# Redesigning a minibinder for Cas5/CasD

The target is the type I-E CRISPR-associated protein Cas5/CasD from Desulfobacter.

Target sequence: MNNIQNCLGLYLDAPMQSWGYQSRFDRRTSFSFPTKSGIIGMICAAMGVDRSSPNILQDLSILKMTMLMFQNNGRLTDFHTVGGGWDKKSNAGHIVKTAQDRVGSTVITRREYLQQSRYGVLIMGESLFLKKIADALYDPKWGIWLGRKSCIPATPVCQGIFSDEKAAINHLEKIAGNQVLRTMEEADCFEEGSDTLNDIPVHFGKRSYSPRRVRI

Starting binder: DRRRLRRTRRALRRIIARITAHFLRMIANGDDTSEMGPDFDYRRSNSETGRLLREYSRIYRELVRVERRLAQ

Co-folded model of the target and the binder:
Amino acid sequence: MNNIQNCLGLYLDAPMQSWGYQSRFDRRTSFSFPTKSGIIGMICAAMGVDRSSPNILQDLSILKMTMLMFQNNGRLTDFHTVGGGWDKKSNAGHIVKTAQDRVGSTVITRREYLQQSRYGVLIMGESLFLKKIADALYDPKWGIWLGRKSCIPATPVCQGIFSDEKAAINHLEKIAGNQVLRTMEEADCFEEGSDTLNDIPVHFGKRSYSPRRVRI
Amino acid sequence: DRRRLRRTRRALRRIIARITAHFLRMIANGDDTSEMGPDFDYRRSNSETGRLLREYSRIYRELVRVERRLAQ
């Protein structure tokens, strides 16, 4: 029986990152940490597996993931006007437009990016399964992106498999050149969590997600 | 292999800077940003975005290979 538990360490470093969460009709926001659905989507792309495959989503969703923040240097907001009588561009934050404020059926969309962010991801699991994930991330079938294709890794994402979380954290802190500033962990029960995130992917194509409790 | 590591890291930083500037210009100009989204197939596109992302992909894969060899 070779059921060894290890820790896969990922490093997420890019000029821009976008971890979509709580999309609204006129606004697509980014969460302050990598989302579990985002990490699973990245792994699926690396493996070259169909995102509609329920078996791989279930296998990946069971893995305990801890998110580490080493740096978060603000947000960039992109505004784009679609439809309506004229095309407009605007900077910075924006008040959500109501239907009564519509001008010639113009729709303003808003997308957020995290600037110069550095995160770590710790994935606990059985060593053979973690090796399968790591091998895919070392030689991805589809590219690896930190949320959106504009969010390109500046450093190799897969940092290796470690004996435990402490070893992985030590390695990631050395690469980042900073200690962990904030941590997001999965909670074992509702009462131990501080927040609920709908980021366990049930079906990417249907945008179907299940909730999990996290502790920030 | 350390000299190759340094060259590959430098090349990656350069291509990332070019791609970042390209995307920031698109945002600032209000251009169509569909190529920044998940459905863009950079491997088959003749656009500047496609060319940049293919070059990035080659350099990224090389960096991963060099780093893994040096870690062994």

Every structure and binding effect here is a prediction model's informed guess, and none has been measured.

## Contacts along the two helices

The first variant combines Phe23Tyr and Val64Phe. In the binder's first helix, Phe23 rests on the target's Ser150; in the second, Val64 lies against the target's Tyr138 and Pro156. Predicted binding is severely impaired, and no reliable pose emerges. Both side chains grow, so crowding is plausible, but either could be responsible.

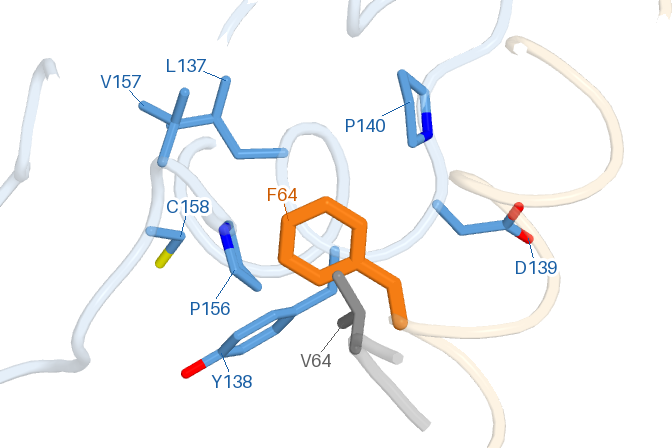
Val64Phe near the target's Tyr138 and Pro156, with the old side chain gray, the new one orange and target residues blue. The close-ups each come from a single predicted structure, whose polar contacts are dashed; the text counts only contacts that most of the models share.

Next come Ile19Thr and Asn29Leu, both in the first helix. Ile19 touches the target's Ile152, while Asn29 has no lasting contact. This binder is predicted to grip more tightly and becomes the working design. Thr19 still meets Ile152, and Leu29 stays off the target. The helix trades contacts: Ile16 leaves the target's Pro15 and Ala154, Thr20 reaches Pro15, and Leu24 and Ile27 reach the target's Met16. That resettling may help, though neither mutation can claim it alone.

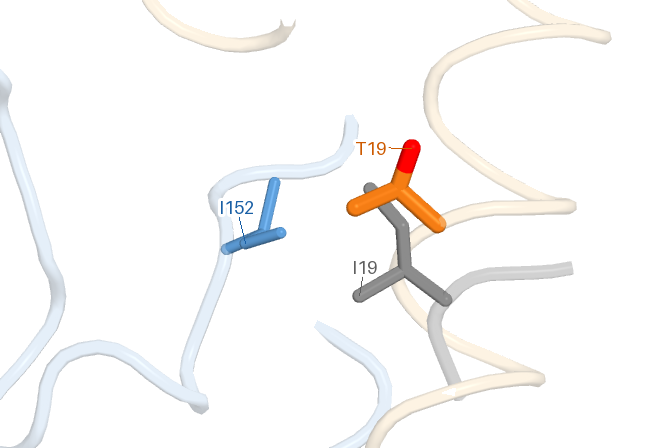
Ile19Thr beside the target's Ile152.

Ile27Lys alters a first-helix residue nestled against the target's Met16, Asp78 and Tyr113. We'd expect weaker binding than the working design's. Lys27 forms a salt bridge with Asp78 and a hydrogen bond to Tyr113, but both it and the binder's Leu24 lose Met16. The new polar bonds apparently do not repay the lost hydrophobic packing.

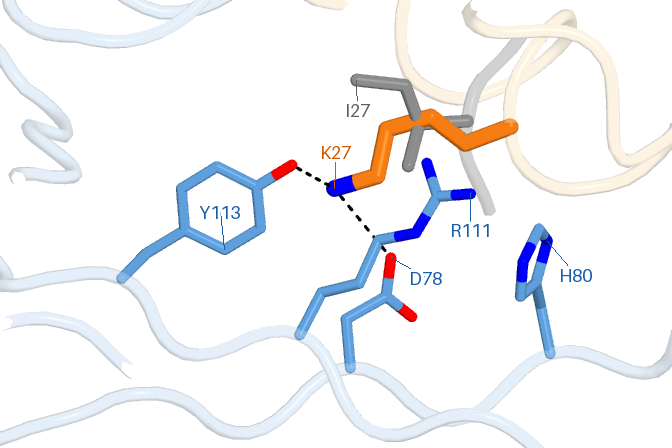
Ile27Lys among the target's Asp78, His80, Arg111 and Tyr113, with the old binder laid onto the new pose.

Thr20Ala trims the first-helix residue that sits on the target's Pro15. The modelled binder is neither tighter nor weaker, so Thr20 stays. Ala20 touches both Pro15 and the target's Ile152, suggesting that a small side chain is enough here.

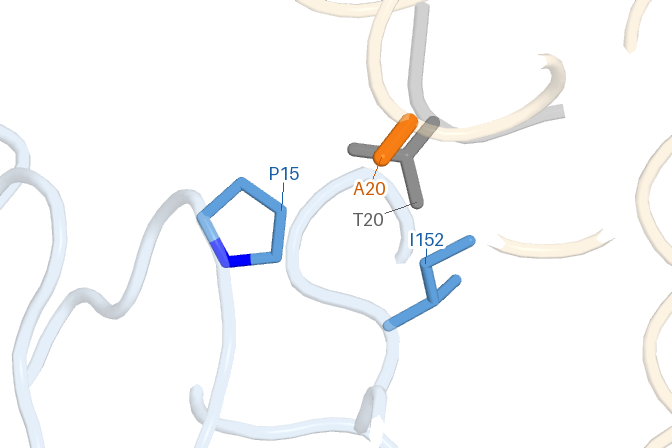
Thr20Ala with the target's Pro15 and Ile152.

## The second helix and the target's loop

Ser57Gln lengthens a residue that only grazes the target's Gly143 and Trp145. The computed complex holds about as well as before, and the mutation is not kept. Gln57 hydrogen-bonds to the backbone of the target's Lys141, while the binder's Thr33 and Met36 lose backbone bonds to the target's Arg148 and Lys149. Gain and loss may cancel.

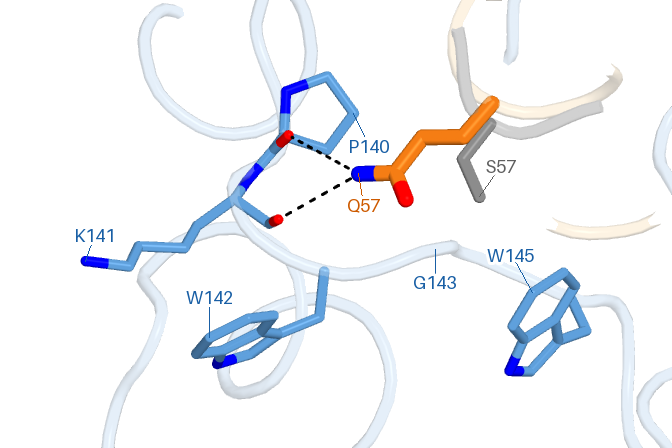
Ser57Gln near the target's Lys141, Gly143 and Trp145.

Glu35Asp and Arg61Gln arrive together. Glu35, in the binder's loop, brushes the target's Lys149; Arg61 leans on the target's Asp139 and Pro140 and hydrogen-bonds to the Pro140 backbone. The prediction is worse than for the working design. Asp35 remains marginal, and Gln61 bonds to Asp139 but gives up Pro140. The same two loop backbone bonds disappear. Arginine's reach and charge may suit this acidic spot, although the pairing leaves that unproven.

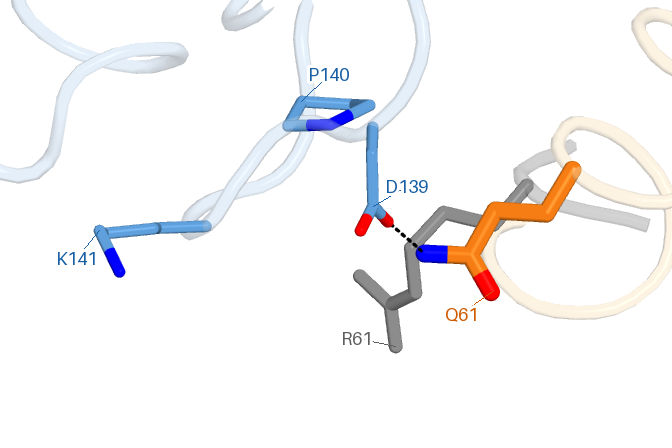
Arg61Gln beside the target's Asp139, Pro140 and Lys141.

The next pair is Tyr60Ala and Arg68Ser. Tyr60 sits among the target's Pro140, Ile144, Pro153 and Pro156 and hydrogen-bonds to the Val157 backbone, while Arg68 covers the target's Tyr138. Modelled binding suffers badly, with no dependable pose. Emptying the tyrosine's hydrophobic niche seems the likelier cause, but losing Arg68 could contribute.

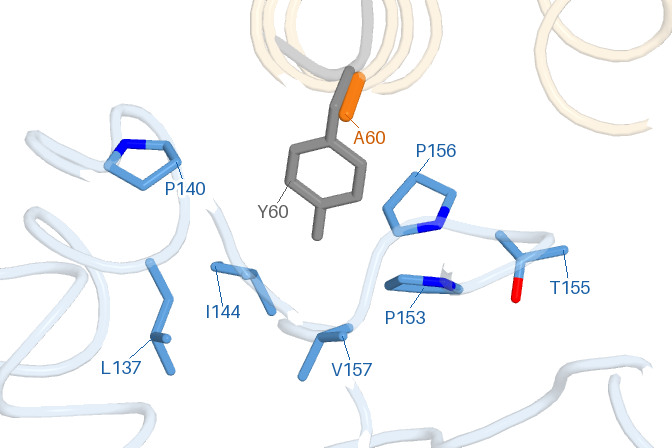
Tyr60Ala among the target's Pro140, Ile144, Pro153 and Pro156, with the variant laid onto the earlier design's pose.

Tyr56Met comes with Arg61Glu. Tyr56 lies against the target's Trp145 and Ile152 and hydrogen-bonds to the Ile144 backbone; Arg61 sits by the target's Asp139 and Pro140. This binder is predicted to hold less tightly. Met56 keeps only Ile152, and Glu61 puts a negative charge near Asp139. The pose shifts, pulling the binder's Ile27 off its partners. A missing hydrogen bond and charge repulsion could both be at work.

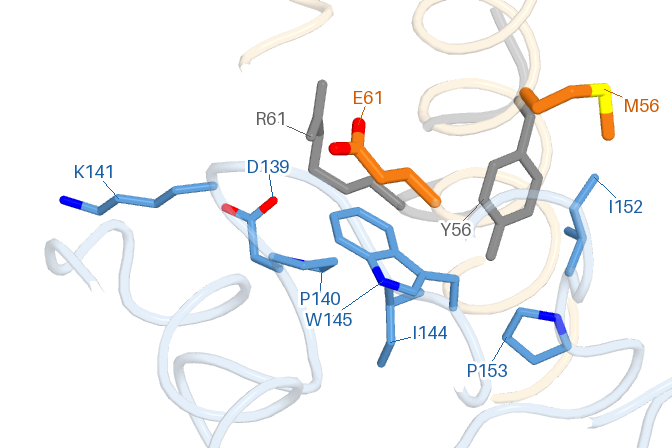
Tyr56Met and Arg61Glu with the target's Asp139, Pro140, Ile144, Trp145 and Ile152.

Arg13Thr and Tyr56Arg change one residue in each helix. Arg13 skims the target's Ala154 and Thr155, and Tyr56 again starts against the target's Ile144, Trp145 and Ile152. We'd expect far weaker binding. Thr13 makes no lasting contact, Arg56 retains only Ile152, and the binder's Thr33 and Met36 lose their backbone bonds. A flexible, charged chain probably substitutes poorly for a ring in these hydrophobic surroundings, though Arg13Thr cannot be cleared.

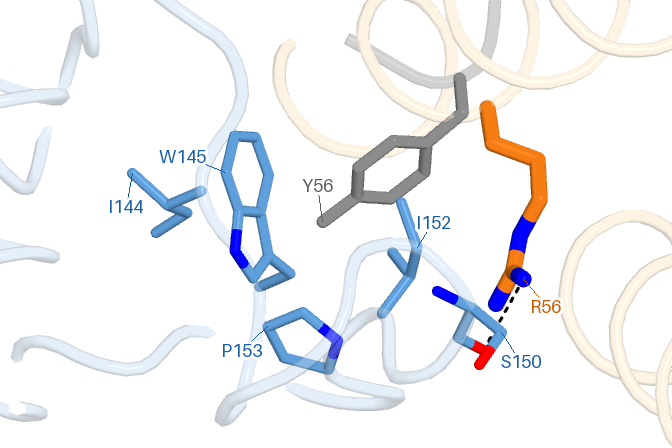
Tyr56Arg near the target's Ile144, Trp145 and Ile152.

## Around the target's Pro15 and Ile152

Thr20Ser removes a methyl group from the residue on the target's Pro15. The binder becomes tighter in the model, and this is the new working design. Ser20 touches the target's Pro15 and Ile152, and the binder's Tyr56 gains the target's Pro153. Alanine made the same contacts without a predicted benefit, so contacts alone don't explain serine's edge.

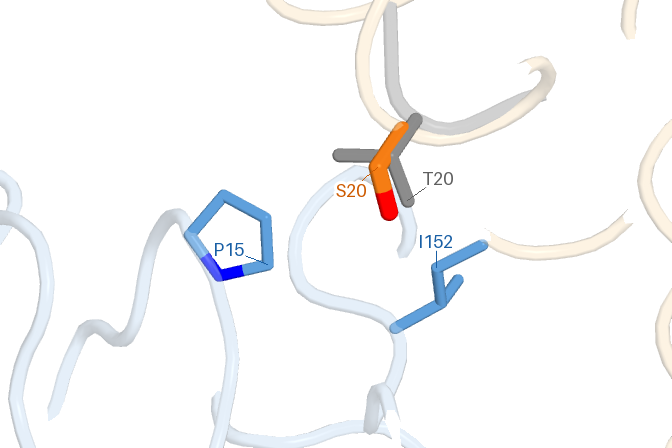
Thr20Ser with the target's Pro15 and Ile152.

Thr19Ile and Ser20Asn change neighbors that both touch the target's Ile152, with Ser20 also on Pro15. The predicted complex weakens sharply. Ile19 keeps its contact, but Asn20 only grazes the target's Pro15 and Met16, and the binder's Leu24 and Ile27 come away from Met16. Asparagine may be too bulky to let the helix sit close, though it is not tested alone.

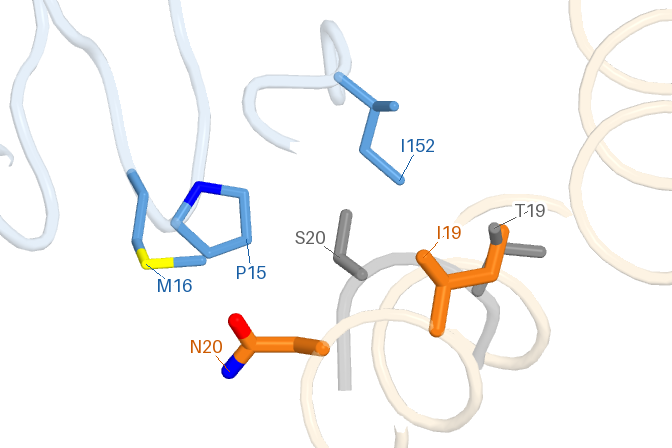
Ser20Asn and Thr19Ile near the target's Pro15, Met16 and Ile152.

Tyr56Glu is paired with Glu67Phe. Tyr56 now contacts the target's Ile144, Trp145, Ile152 and Pro153, while Glu67, farther along the second helix, rests on the target's Pro156. The forecast is far worse than for the working design. Phe67 keeps Pro156, but Glu56 holds only Ile152, and the binder's Ser20 and Leu24 lose their contacts. All three replacements of Tyr56 shed its backbone hydrogen bond and Trp145 packing, which suggests the tyrosine matters, although each came with another mutation.

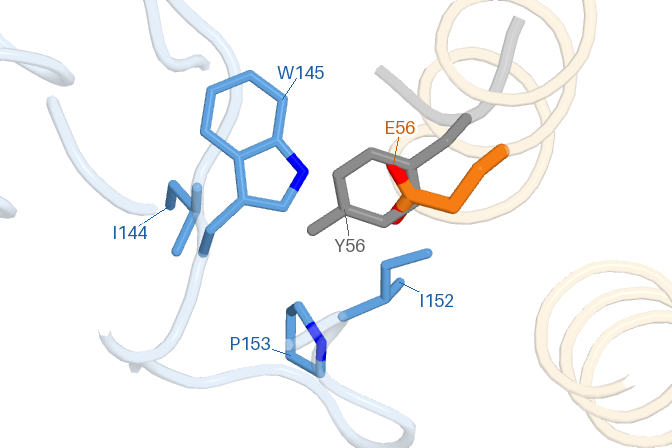
Tyr56Glu among the target's Ile144, Trp145, Ile152 and Pro153.

## The binder's loop and first helix

Thr19Ile returns, this time with Met36His. Thr19 touches the target's Ile152; Met36, in the loop, rests on the target's Ser150 and shares a backbone hydrogen bond with Lys149. Predicted binding improves, and both mutations enter the working design. Ile19 stays on Ile152. His36 keeps methionine's contacts, adds packing on the target's Arg148 and hydrogen-bonds to Ser150, while the binder's Arg61 gains a salt bridge with the target's Asp139. A better-seated loop may help, but the credit cannot be divided. Since Ile19 is acceptable here, Asn20 looks the likelier cause of the earlier drop.

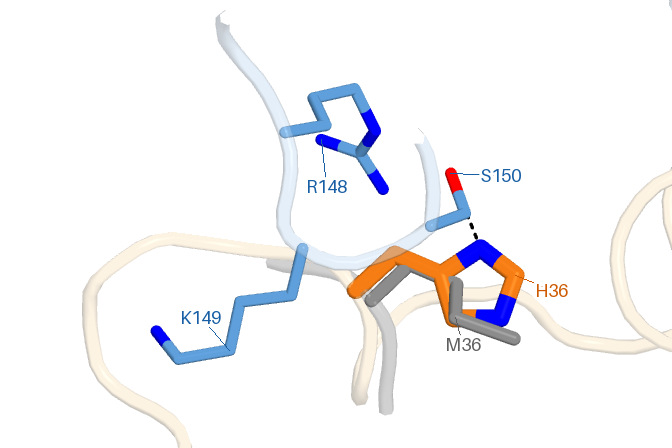
Met36His against the target's Arg148, Lys149 and Ser150.

Ile16Val and His36Phe follow. Ile16 lies on the target's Ile152, and His36 engages the target's Arg148, Lys149 and Ser150. This binder is expected to bind less tightly. The pose shifts: Val16 touches the target's Pro15 and Ala154 as well as Ile152, Phe36 lacks histidine's hydrogen bonds, and the binder's Ile27 loses the target's Met16 and Tyr113. Local gains seem to come at the expense of the helix's other end.

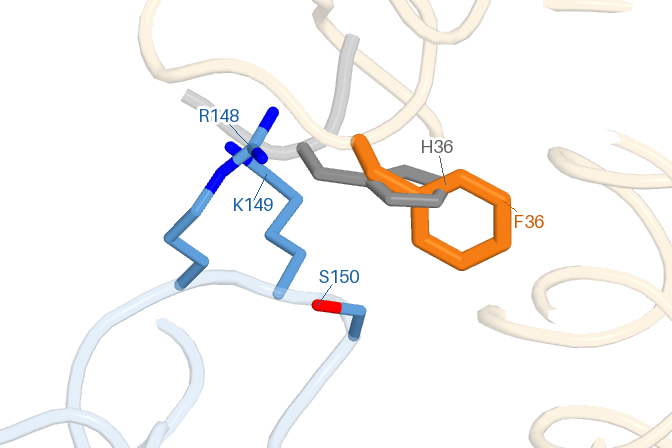
His36Phe with the target's Arg148, Lys149 and Ser150.

His36Phe alone swaps just the ring that meets the target's Arg148, Lys149 and Ser150. We'd expect binding on par with the working design's, and His36 stays. Phe36 packs against all three and keeps the backbone bond to Lys149, though the binder's Pro38 loses its own. Histidine's side-chain hydrogen bond therefore looks dispensable, and the previous decline points to Ile16Val, at least alongside Phe36.

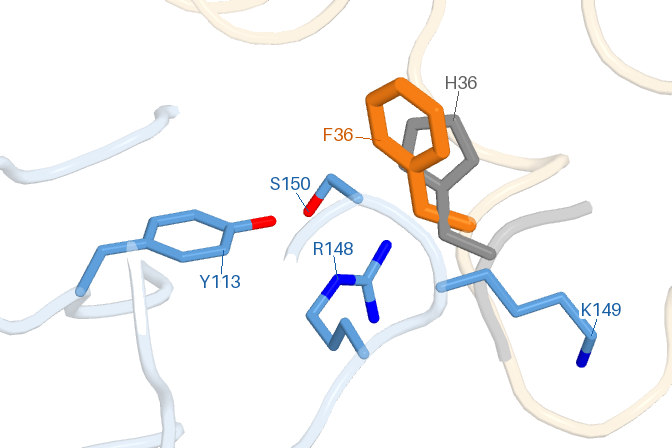
His36Phe near the target's Tyr113, Arg148, Lys149 and Ser150.

Ile19Leu is combined with Asp31Phe. Ile19 contacts the target's Ile152, while Asp31, in the loop, just reaches the target's His80. The modelled binder becomes weaker. Phe31 stays peripheral, Leu19 hardly touches Ile152, and the binder's Ile16 loses it too. A new salt bridge from the binder's Asp32 to the target's Arg111 does not compensate. Isoleucine and threonine both branch next to the backbone, a shape that may fit better than leucine's, but Phe31 could share the blame.

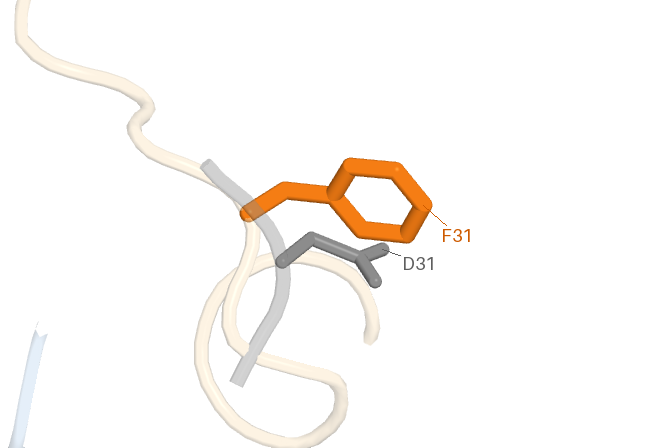
Asp31Phe, with no target residue close enough to be drawn.

Phe23Thr now accompanies His36Phe. Both original rings touch the target's Ser150, and His36 also meets Arg148 and Lys149. The computed complex weakens greatly. Phe36 makes the contacts it made alone, which implicates Phe23Thr. Thr23 touches the target's Met16 and Ser150, but the binder's Leu24 and Ile27 lose Met16, and Ser20 loses the target's Ile152. The phenylalanine ring may help set how this helix lies.

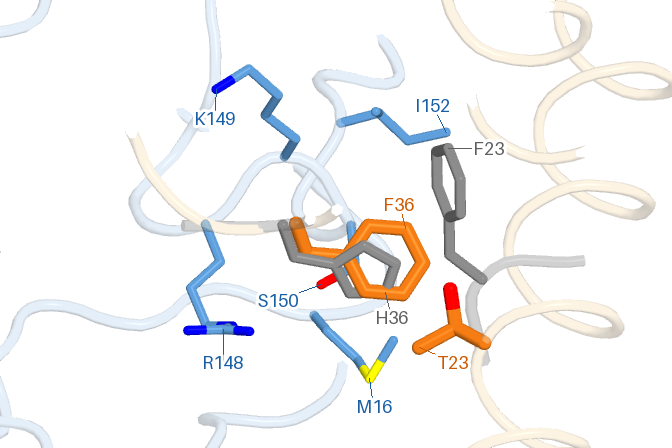
His36Phe and Phe23Thr with the target's Met16, Arg148, Lys149, Ser150 and Ile152.

Ile16Phe and Leu53Ala enlarge one side chain and shrink another. Ile16 sits on the target's Ile152, and Leu53, in the second helix, on the target's Lys149. The prediction is far worse than for the working design, and no trustworthy pose is found. A clash at position 16 or a cavity at 53 could explain it.

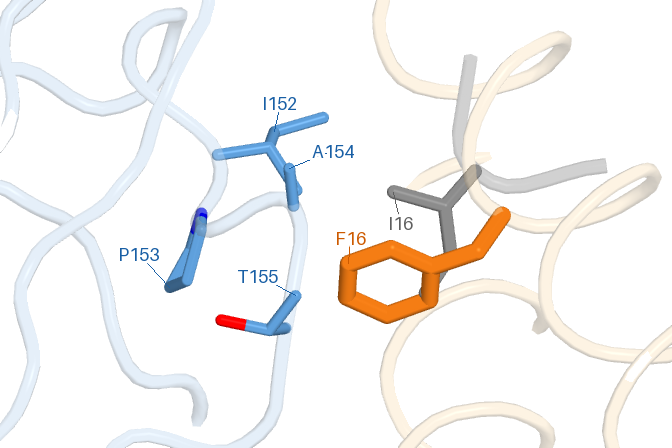
Ile16Phe near the target's Ile152, Pro153, Ala154 and Thr155.

## What this target wants

The best design carries Thr20Ser, Asn29Leu and Met36His, with position 19 back to isoleucine. It is predicted to bind far better than the starting binder, through a confidently modelled interface.

Final binder: DRRRLRRTRRALRRIIARISAHFLRMIALGDDTSEHGPDFDYRRSNSETGRLLREYSRIYRELVRVERRLAQ

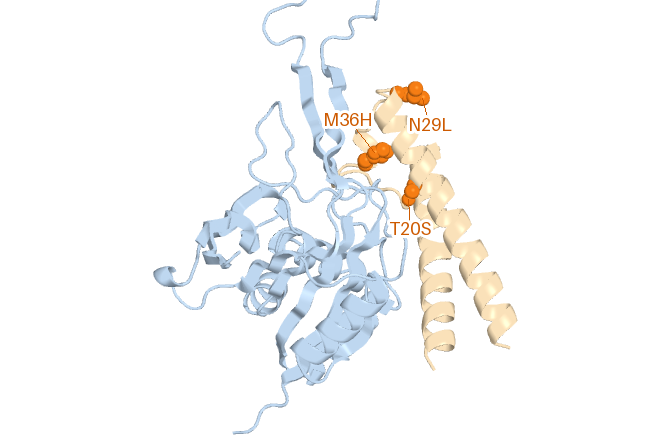
The whole final complex, with the target pale blue, the binder pale orange and side chains that differ from the start as orange spheres.

On the first helix, the predictions favor isoleucine at 16 and isoleucine or threonine at 19, against the target's Ile152. Position 20 needs something small beside the target's Pro15, preferably serine. Phe23 suits the target's Ser150, while Leu24 and Ile27 give its Met16 hydrophobic cover.

In the loop, the predictions favor backbone hydrogen bonds to the target's Arg148 and Lys149, with histidine or phenylalanine at 36. On the second helix, they favor Tyr56 and Tyr60, which combine ring packing with hydrogen bonds to the target's backbone, and Arg61 opposite the target's Asp139. Leu53, Val64 and Arg68 also seem worth keeping, though much of this evidence comes from paired mutations.

The predictions discourage removing the aromatic rings at 23, 56 and 60, adding bulk at 16, 20 or 64, placing an acid at 61, and trading Ile27's packing for a salt bridge.